Q: What surface of the target does this binder cover?

A: The target is the human pituitary adenylate cyclase-activating polypeptide type I receptor. The binder, a helical protein of 88 residues, covers an aromatic patch flanked by the target's first helix and an acidic tail. All structures and outcomes here are computed predictions, untested by experiment.

Q: The target sequence is: MGSMAHSDGIFKKEQAMCLEKIQRANELMGFNDSSPGCPGMWDNITCWKPAHVGEMVLVSCPELFRIFNPDQDMGVVSRNCTEDGWSEPFPHYFDACGFDEYESET

The starting binder is: DLERLIRWFRRYLRKAKRILRRMIRDRDPSFSPEEIVEEAELMIMLILRIVEQYMKDHGDDDGSELEELEELAERAIEDLKEEVADAQ

Structure prediction before any mutation:
């Protein structure tokens, strides 16, 4: 029984904004049989812009991670657009965005 | 990789609790009790979404592992809410 309805609403707003943005971006790309690509997508965490086959897209980790480690640089996640569609995120989100606490303990 | 993810999730759940207990203890005037709970919920929801994303890509067949982690997250939030209320 989830009691995180407010926080879930914040993420749902981001999803809605992403879906609207990528719908417009997908139209501008003009994918078809002779110019194939990967449509923009929301993967539960990040809004990935559309890309042509052979391209790699990079994004920064979600800003919310700054709450855990406010002094750390944000990590980066990539995906490749392949003939078979989007690759998995690389590194995995938990490797790229789940920093160990390394604030100056000294 | 699934074992690493679960270990990561448990570790970050502990980090979320530590951060919020510090906020309660230090009585940061820039945060109300409600804001402290909201920050906890945001932190925990973020790490849970990362688990969801990974499991969808790597065989979220019946969702039992995700459901277990969701229950852990909910319990952690309830514990923090009690701690905030007790500190009032």
């Amino acid at each position: 029984m989830g009691s995180m309805a407010h926080s879930d609403g914040i993420f749902k707003k981001e999803q809605a904004m992403c879906l609207e943005k990528i719908q417009r971006a997908n139209e501008l790309m003009g994918f078809n049989d002779s110019s194939p690509g990967c449509p923009g997508m929301w993967d539960n965490i990040t809004c990935w812009k559309p890309a042509h086959v052979g391209e790699m897209v990079l994004v920064s980790c979600p800003e919310l991670f700054r709450i855990f480690n406010p002094d750390q640089d944000m990590g980066v996640v990539s995906r490749n657009c392949t003939e078979d569609g989007w690759s998995e995120p690389f590194p995995h989100y938990f490797d790229a965005c789940g920093f160990d606490e390394y604030e100056s303990e000294t | 990789d699934l074992e690493r993810l679960i270990r990561w999730f448990r570790r970050y759940l502990r980090k979320a609790k530590r951060i919020l207990r510090r906020m309660i203890r230090d009585r940061d005037p820039s945060f109300s009790p409600e804001e402290i709970v909201e920050e906890a919920e945001l932190m925990i929801m973020l790490i849970l979404r990362i688990v969801e994303q990974y499991m969808k890509d790597h065989g979220d067949d019946d969702g039992s592992e995700l459901e277990e982690l969701e229950e852990l997250a909910e319990r952690a939030i309830e514990d923090l809410k009690e701690e905030v209320a007790d500190a009032q």

Each candidate mutates the baseline, the best binder so far. Take K to D at position 15, in the binder's first helix, where lysine rests against target F68. What is the expected effect on binding?

A: It is expected to diminish. Aspartate finds no steady partner, the binder shifts, and its R11 loses a salt bridge to target D100. A negative charge probably sits poorly so near the acidic tail.

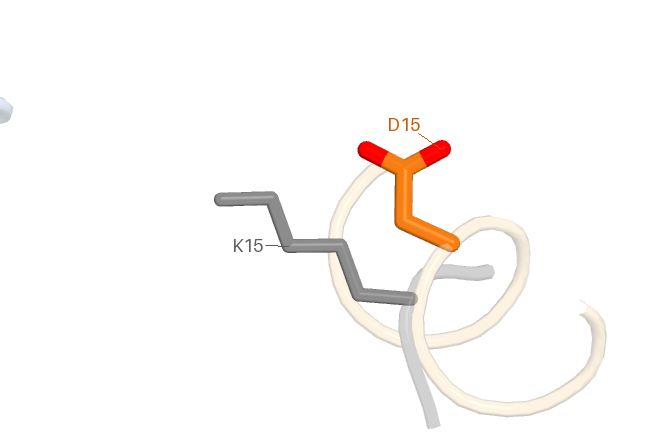
K to D at position 15, with the old binder laid onto the new pose, the old side chain gray and the new orange; target residues, blue in close-ups, are too distant to appear. Here and below, any dashes link polar atoms that lie close in one sampled model; the text counts only contacts that most of the models share.

Q: Claim: K to V at position 15, replacing that same lysine, gives a better binder. Agree or disagree?

A: Disagree; it is predicted to be about equal. Valine still meets target F68, suggesting that the positive charge is dispensable.

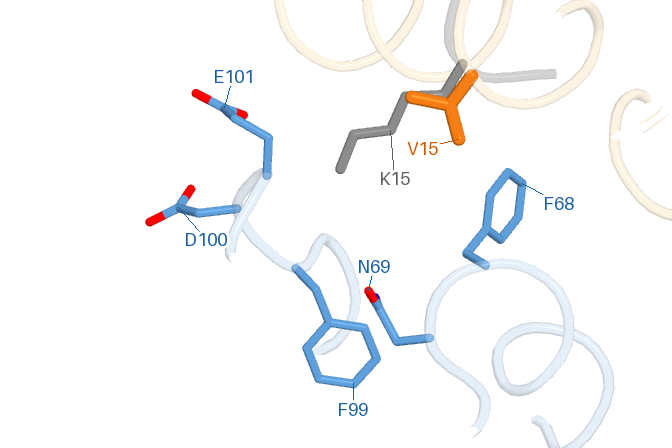
K to V at position 15, near target F68, F99 and D100.

Q: True or false: with K to L at position 15, the candidate binds less tightly than the baseline.

A: False; predicted binding is roughly equal. Leucine reaches target F99 as well as F68, but the extra contact brings no clear benefit. Lysine stays.

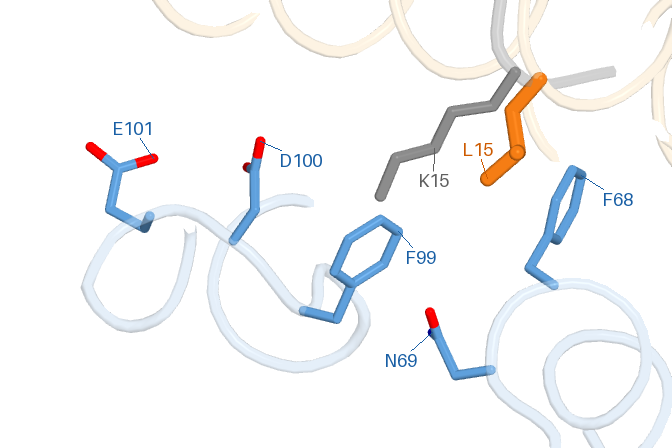
K to L at position 15, near target F68, F99 and D100.

Q: Binder Y12, in the first helix, lies against target F68, G98 and F99 and hydrogen bonds to the backbone of the last two. Does Y to N at position 12 make the binder stickier?

A: Yes, stickier in the prediction, and this becomes the baseline. Asparagine keeps the contact and backbone bond with target F99, while binder W8 gains a backbone bond to target C97 and binder M43 reaches F99. The smaller side chain may let its neighbours settle closer.

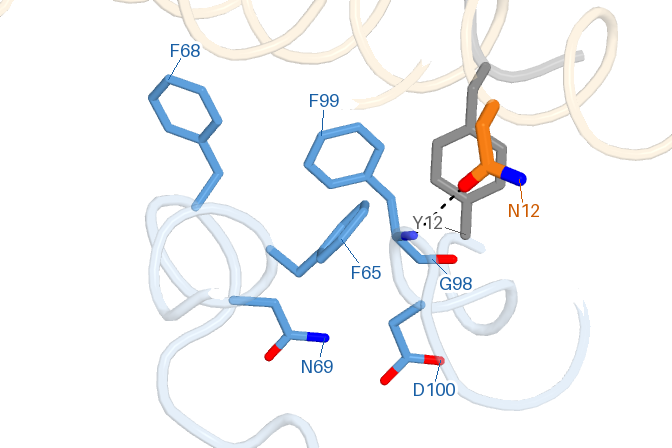
Y to N at position 12, near target F68, G98 and F99.

Q: Binder M43, in the second helix, touches target L64, I67, F68 and F99. Does M to Q at position 43 make a better binder?

A: No, a worse one is predicted. Glutamine bonds to the backbone of target L64 and still meets L64 and F68, but loses I67 and F99. One hydrogen bond apparently cannot repay putting an amide among oily side chains.

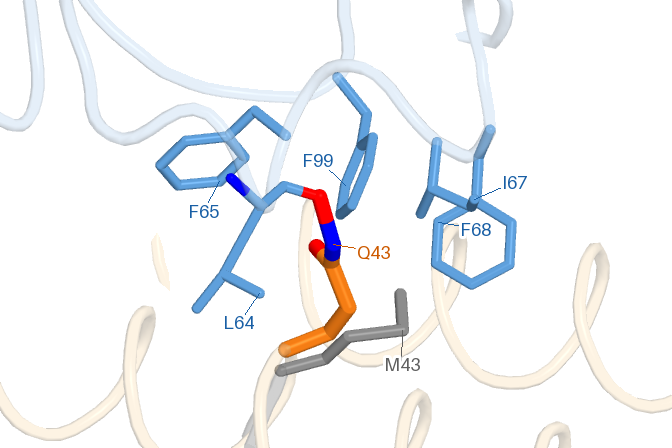
M to Q at position 43, near target L64, I67, F68 and F99.

Q: Binder W8, in the first helix, presses on target F94 and C97 and bonds to the backbone of both. How does W to I at position 8 fare?

A: It is predicted to fare far worse. Isoleucine touches target F94 and E101 but has no side-chain hydrogen bond donor. The binder shifts, and its N12 loses the bond to target F99. Tryptophan's broad ring and NH group likely anchor this helix.

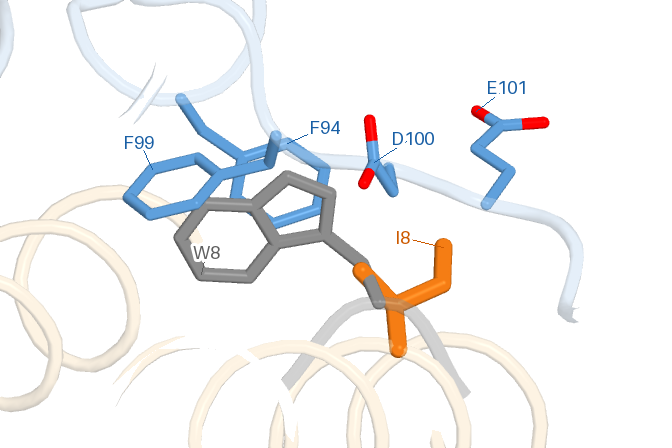
W to I at position 8, with the old binder laid onto the new pose, near target F94, F99 and E101.

Q: Binder I50, in the second helix, nestles among target I45, F65, Y93 and F94. What should I to Q at position 50 do to binding?

A: It is expected to diminish binding greatly. No reliable bound arrangement emerges, so the new contacts are unknown. This hydrophobic pocket presumably offers a buried amide too little in exchange for the water it gives up.

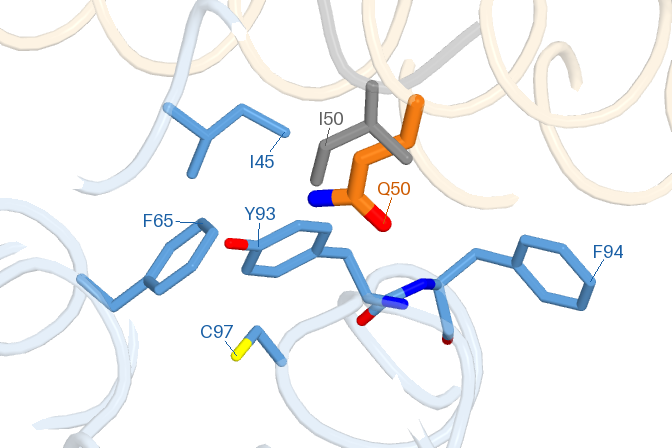
I to Q at position 50, near target I45, F65, Y93 and F94.

Q: Binder L42, also in the second helix, leans on target S7, I10 and F11. Claim: L to E at position 42 improves binding. Agree or disagree?

A: Disagree; the prediction is about equal. Glutamate bonds to the backbone of target I10, F11 and K12, and binder E38 pairs with K12, while binder M45 loses target F11. Polar gains seem to offset lost packing.

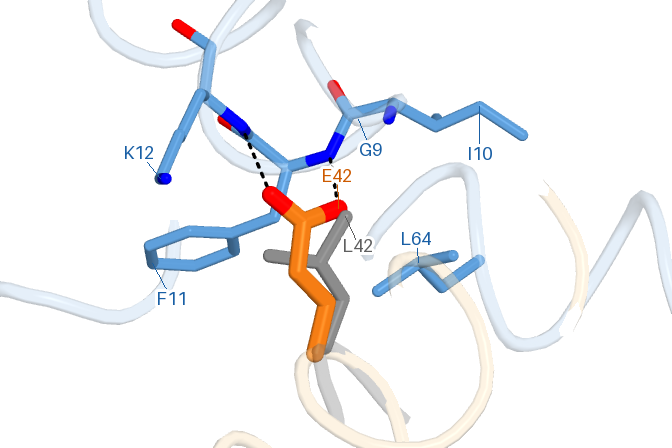
L to E at position 42, with the old binder laid onto the new pose, near target I10, F11 and K12.

Q: Return to the isoleucine among target I45, F65, Y93 and F94. True or false: I to W at position 50 loosens binding.

A: True, it is predicted to bind far less tightly, again with no trustworthy placement. Tryptophan is hydrophobic but probably too bulky. Together with glutamine, it suggests that this pocket selects for both size and oiliness.

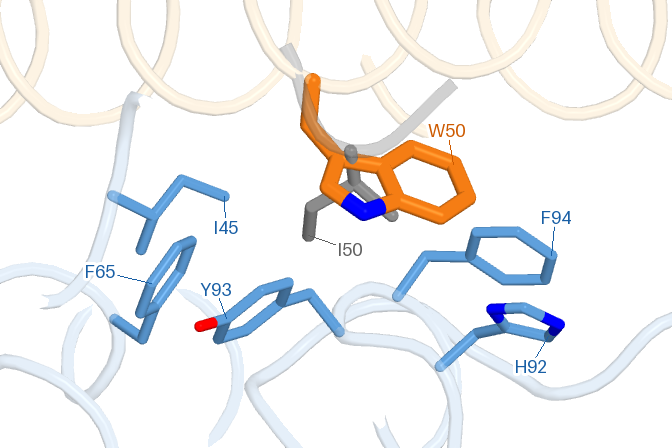
I to W at position 50, near target I45, F65, Y93 and F94.

Q: Binder L5, early in the first helix, touches target F94. Does L to V at position 5 make it stickier?

A: No, about equally sticky as modelled. Valine keeps that contact, so a shorter hydrophobic side chain seems sufficient.

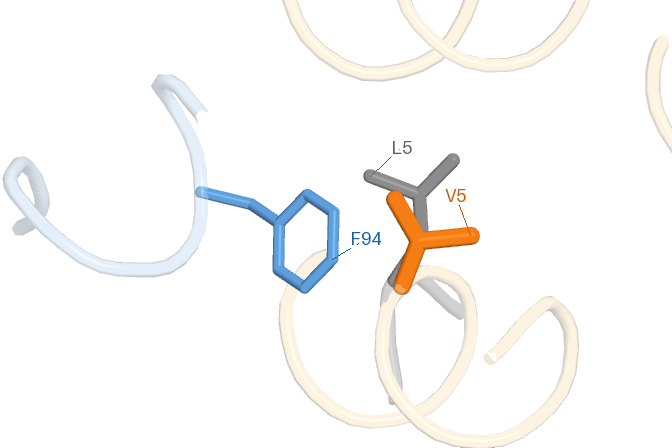
L to V at position 5, beside target F94.

Q: The baseline's N12 touches target F99 and bonds to its backbone. Does N to Q at position 12 make a better binder?

A: No, the predicted binding is worse. Glutamine leaves target F99, touching G98 and bonding to D100 instead. The amide is the same, so the extra carbon likely carries it past its best partner. Tyrosine also trails asparagine, consistent with a preference for short side chains.

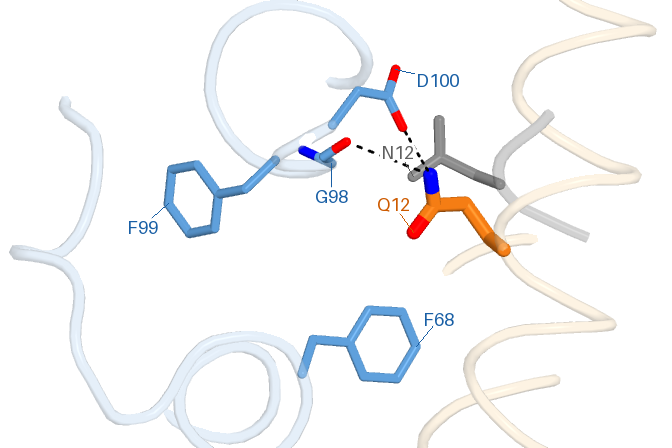
N to Q at position 12, near target G98, F99 and D100.

Q: Binder A16, in the first helix, only grazes target F99. How does A to L at position 16 compare with the baseline?

A: It fares about equally in the prediction. Leucine lies against target F68 and F99, so there appears to be room, but the contacts do not explain why filling it gains nothing.

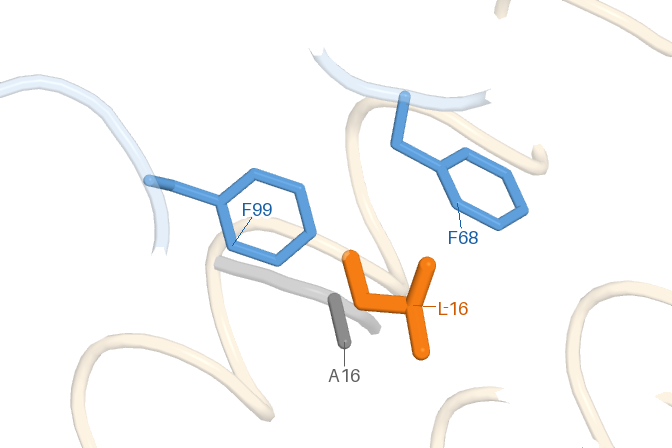
A to L at position 16, near target F68 and F99.

Q: Binder E38, in the second helix, rests on target I10. What is the expected effect of E to Q at position 38?

A: Essentially no effect on binding is expected. Glutamine just brushes target S7 and I10. The baseline's glutamate has no salt bridge here, which may be why its charge matters little.

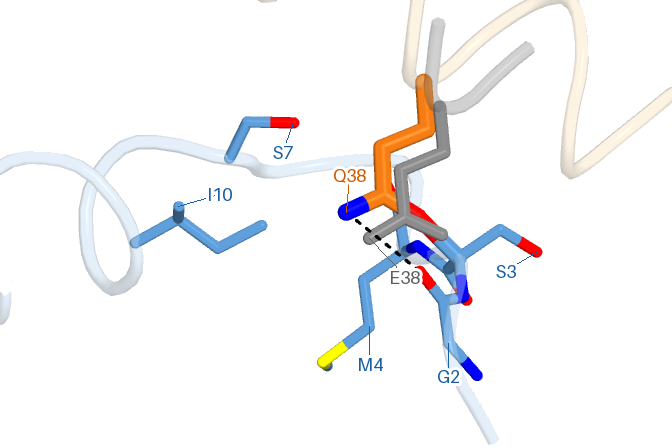
E to Q at position 38, near target S7 and I10.

Q: Binder E41, a turn further along, skims target S3, M4, H6 and S7. Claim: E to Q at position 41 binds better. Agree or disagree?

A: Disagree; computed binding is about equal. Glutamine touches target S3 and S7 and bonds to the S3 backbone. This end of the target may be too mobile for such contacts to pay.

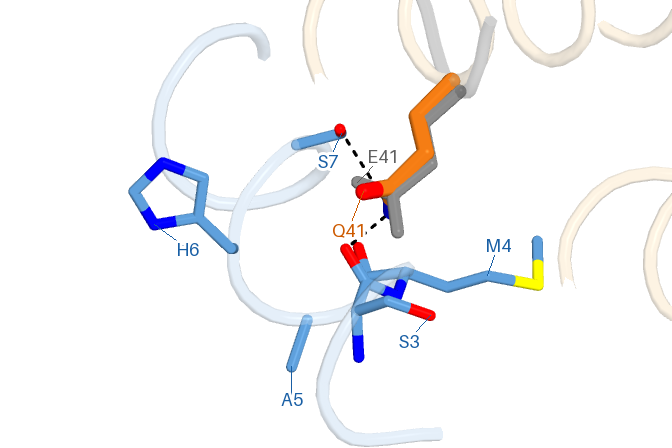
E to Q at position 41, near target S3, H6 and S7.

Q: Binder I47, in the second helix, sits against target F65. True or false: I to N at position 47 weakens binding.

A: True, and the predicted loss is large. Asparagine hardly reaches target F65. A short polar side chain likely leaves a gap in the hydrophobic centre, and may also unsettle the binder's own helix.

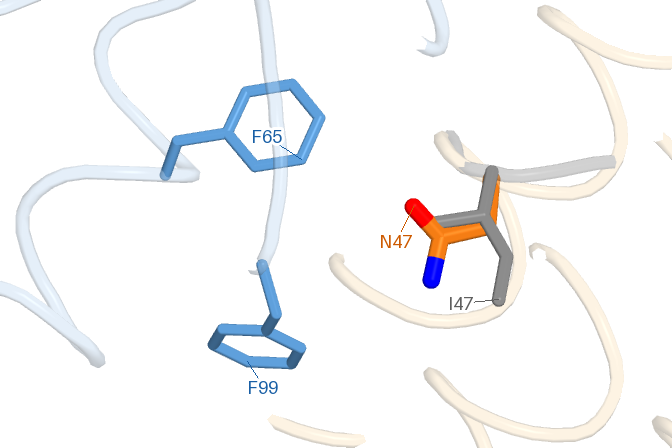
I to N at position 47, near target F65 and F99.

Q: Binder E39, in the second helix, makes only glancing contact with target L64 and I67. Does E to L at position 39 make the binder stickier?

A: Yes, it is predicted to be stickier, and it becomes the baseline. Leucine settles against target F68. Replacing a charge beside these oily residues plausibly extends the hydrophobic interface, even though binder D57 now lies near the like charge of target E88.

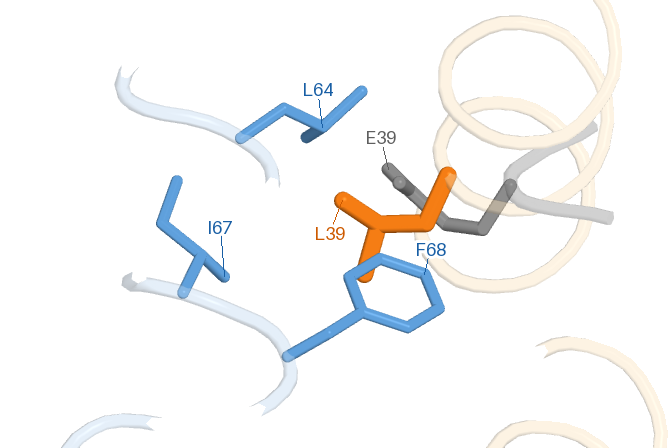
E to L at position 39, near target L64, I67 and F68.

Q: Which design is best overall?

A: The one carrying Y to N at position 12 and E to L at position 39. It is predicted to bind far better than the starting binder, with a confidently modelled interface.

Its sequence is: DLERLIRWFRRNLRKAKRILRRMIRDRDPSFSPEEIVELAELMIMLILRIVEQYMKDHGDDDGSELEELEELAERAIEDLKEEVADAQ

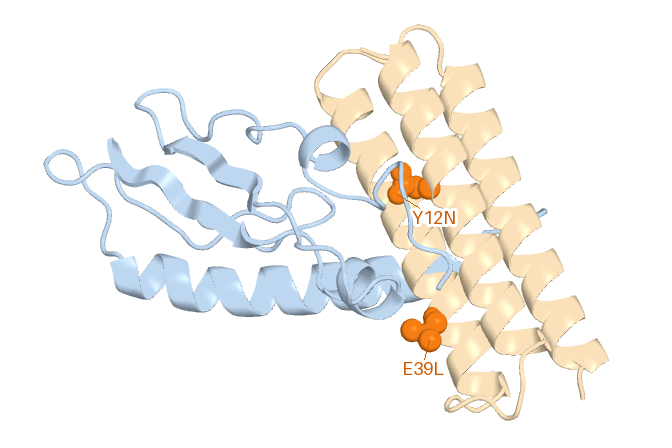
The final complex, with the target pale blue, the binder pale orange and the mutated side chains as orange spheres.

Q: What does this target want from a binder?

A: The predictions favor a closely fitted hydrophobic centre: binder I50 in the pocket of target I45, F65, Y93 and F94, binder I47 beside target F65, and binder M43 and L39 against target F68. They also favor hydrogen bonds to the backbone leading into the target's tail, from tryptophan at binder position 8 and a short asparagine at 12.

Binder positions 5, 16, 38, 41 and 42 tolerate the substitutions tried, and 15 accepts lysine, valine or leucine. The predictions argue against aspartate at 15, amides at 43, 47 or 50, a bulky ring at 50, isoleucine at 8 and a longer side chain at 12. Added contacts alone often leave predicted binding unchanged, so fit and chemistry are the better guides.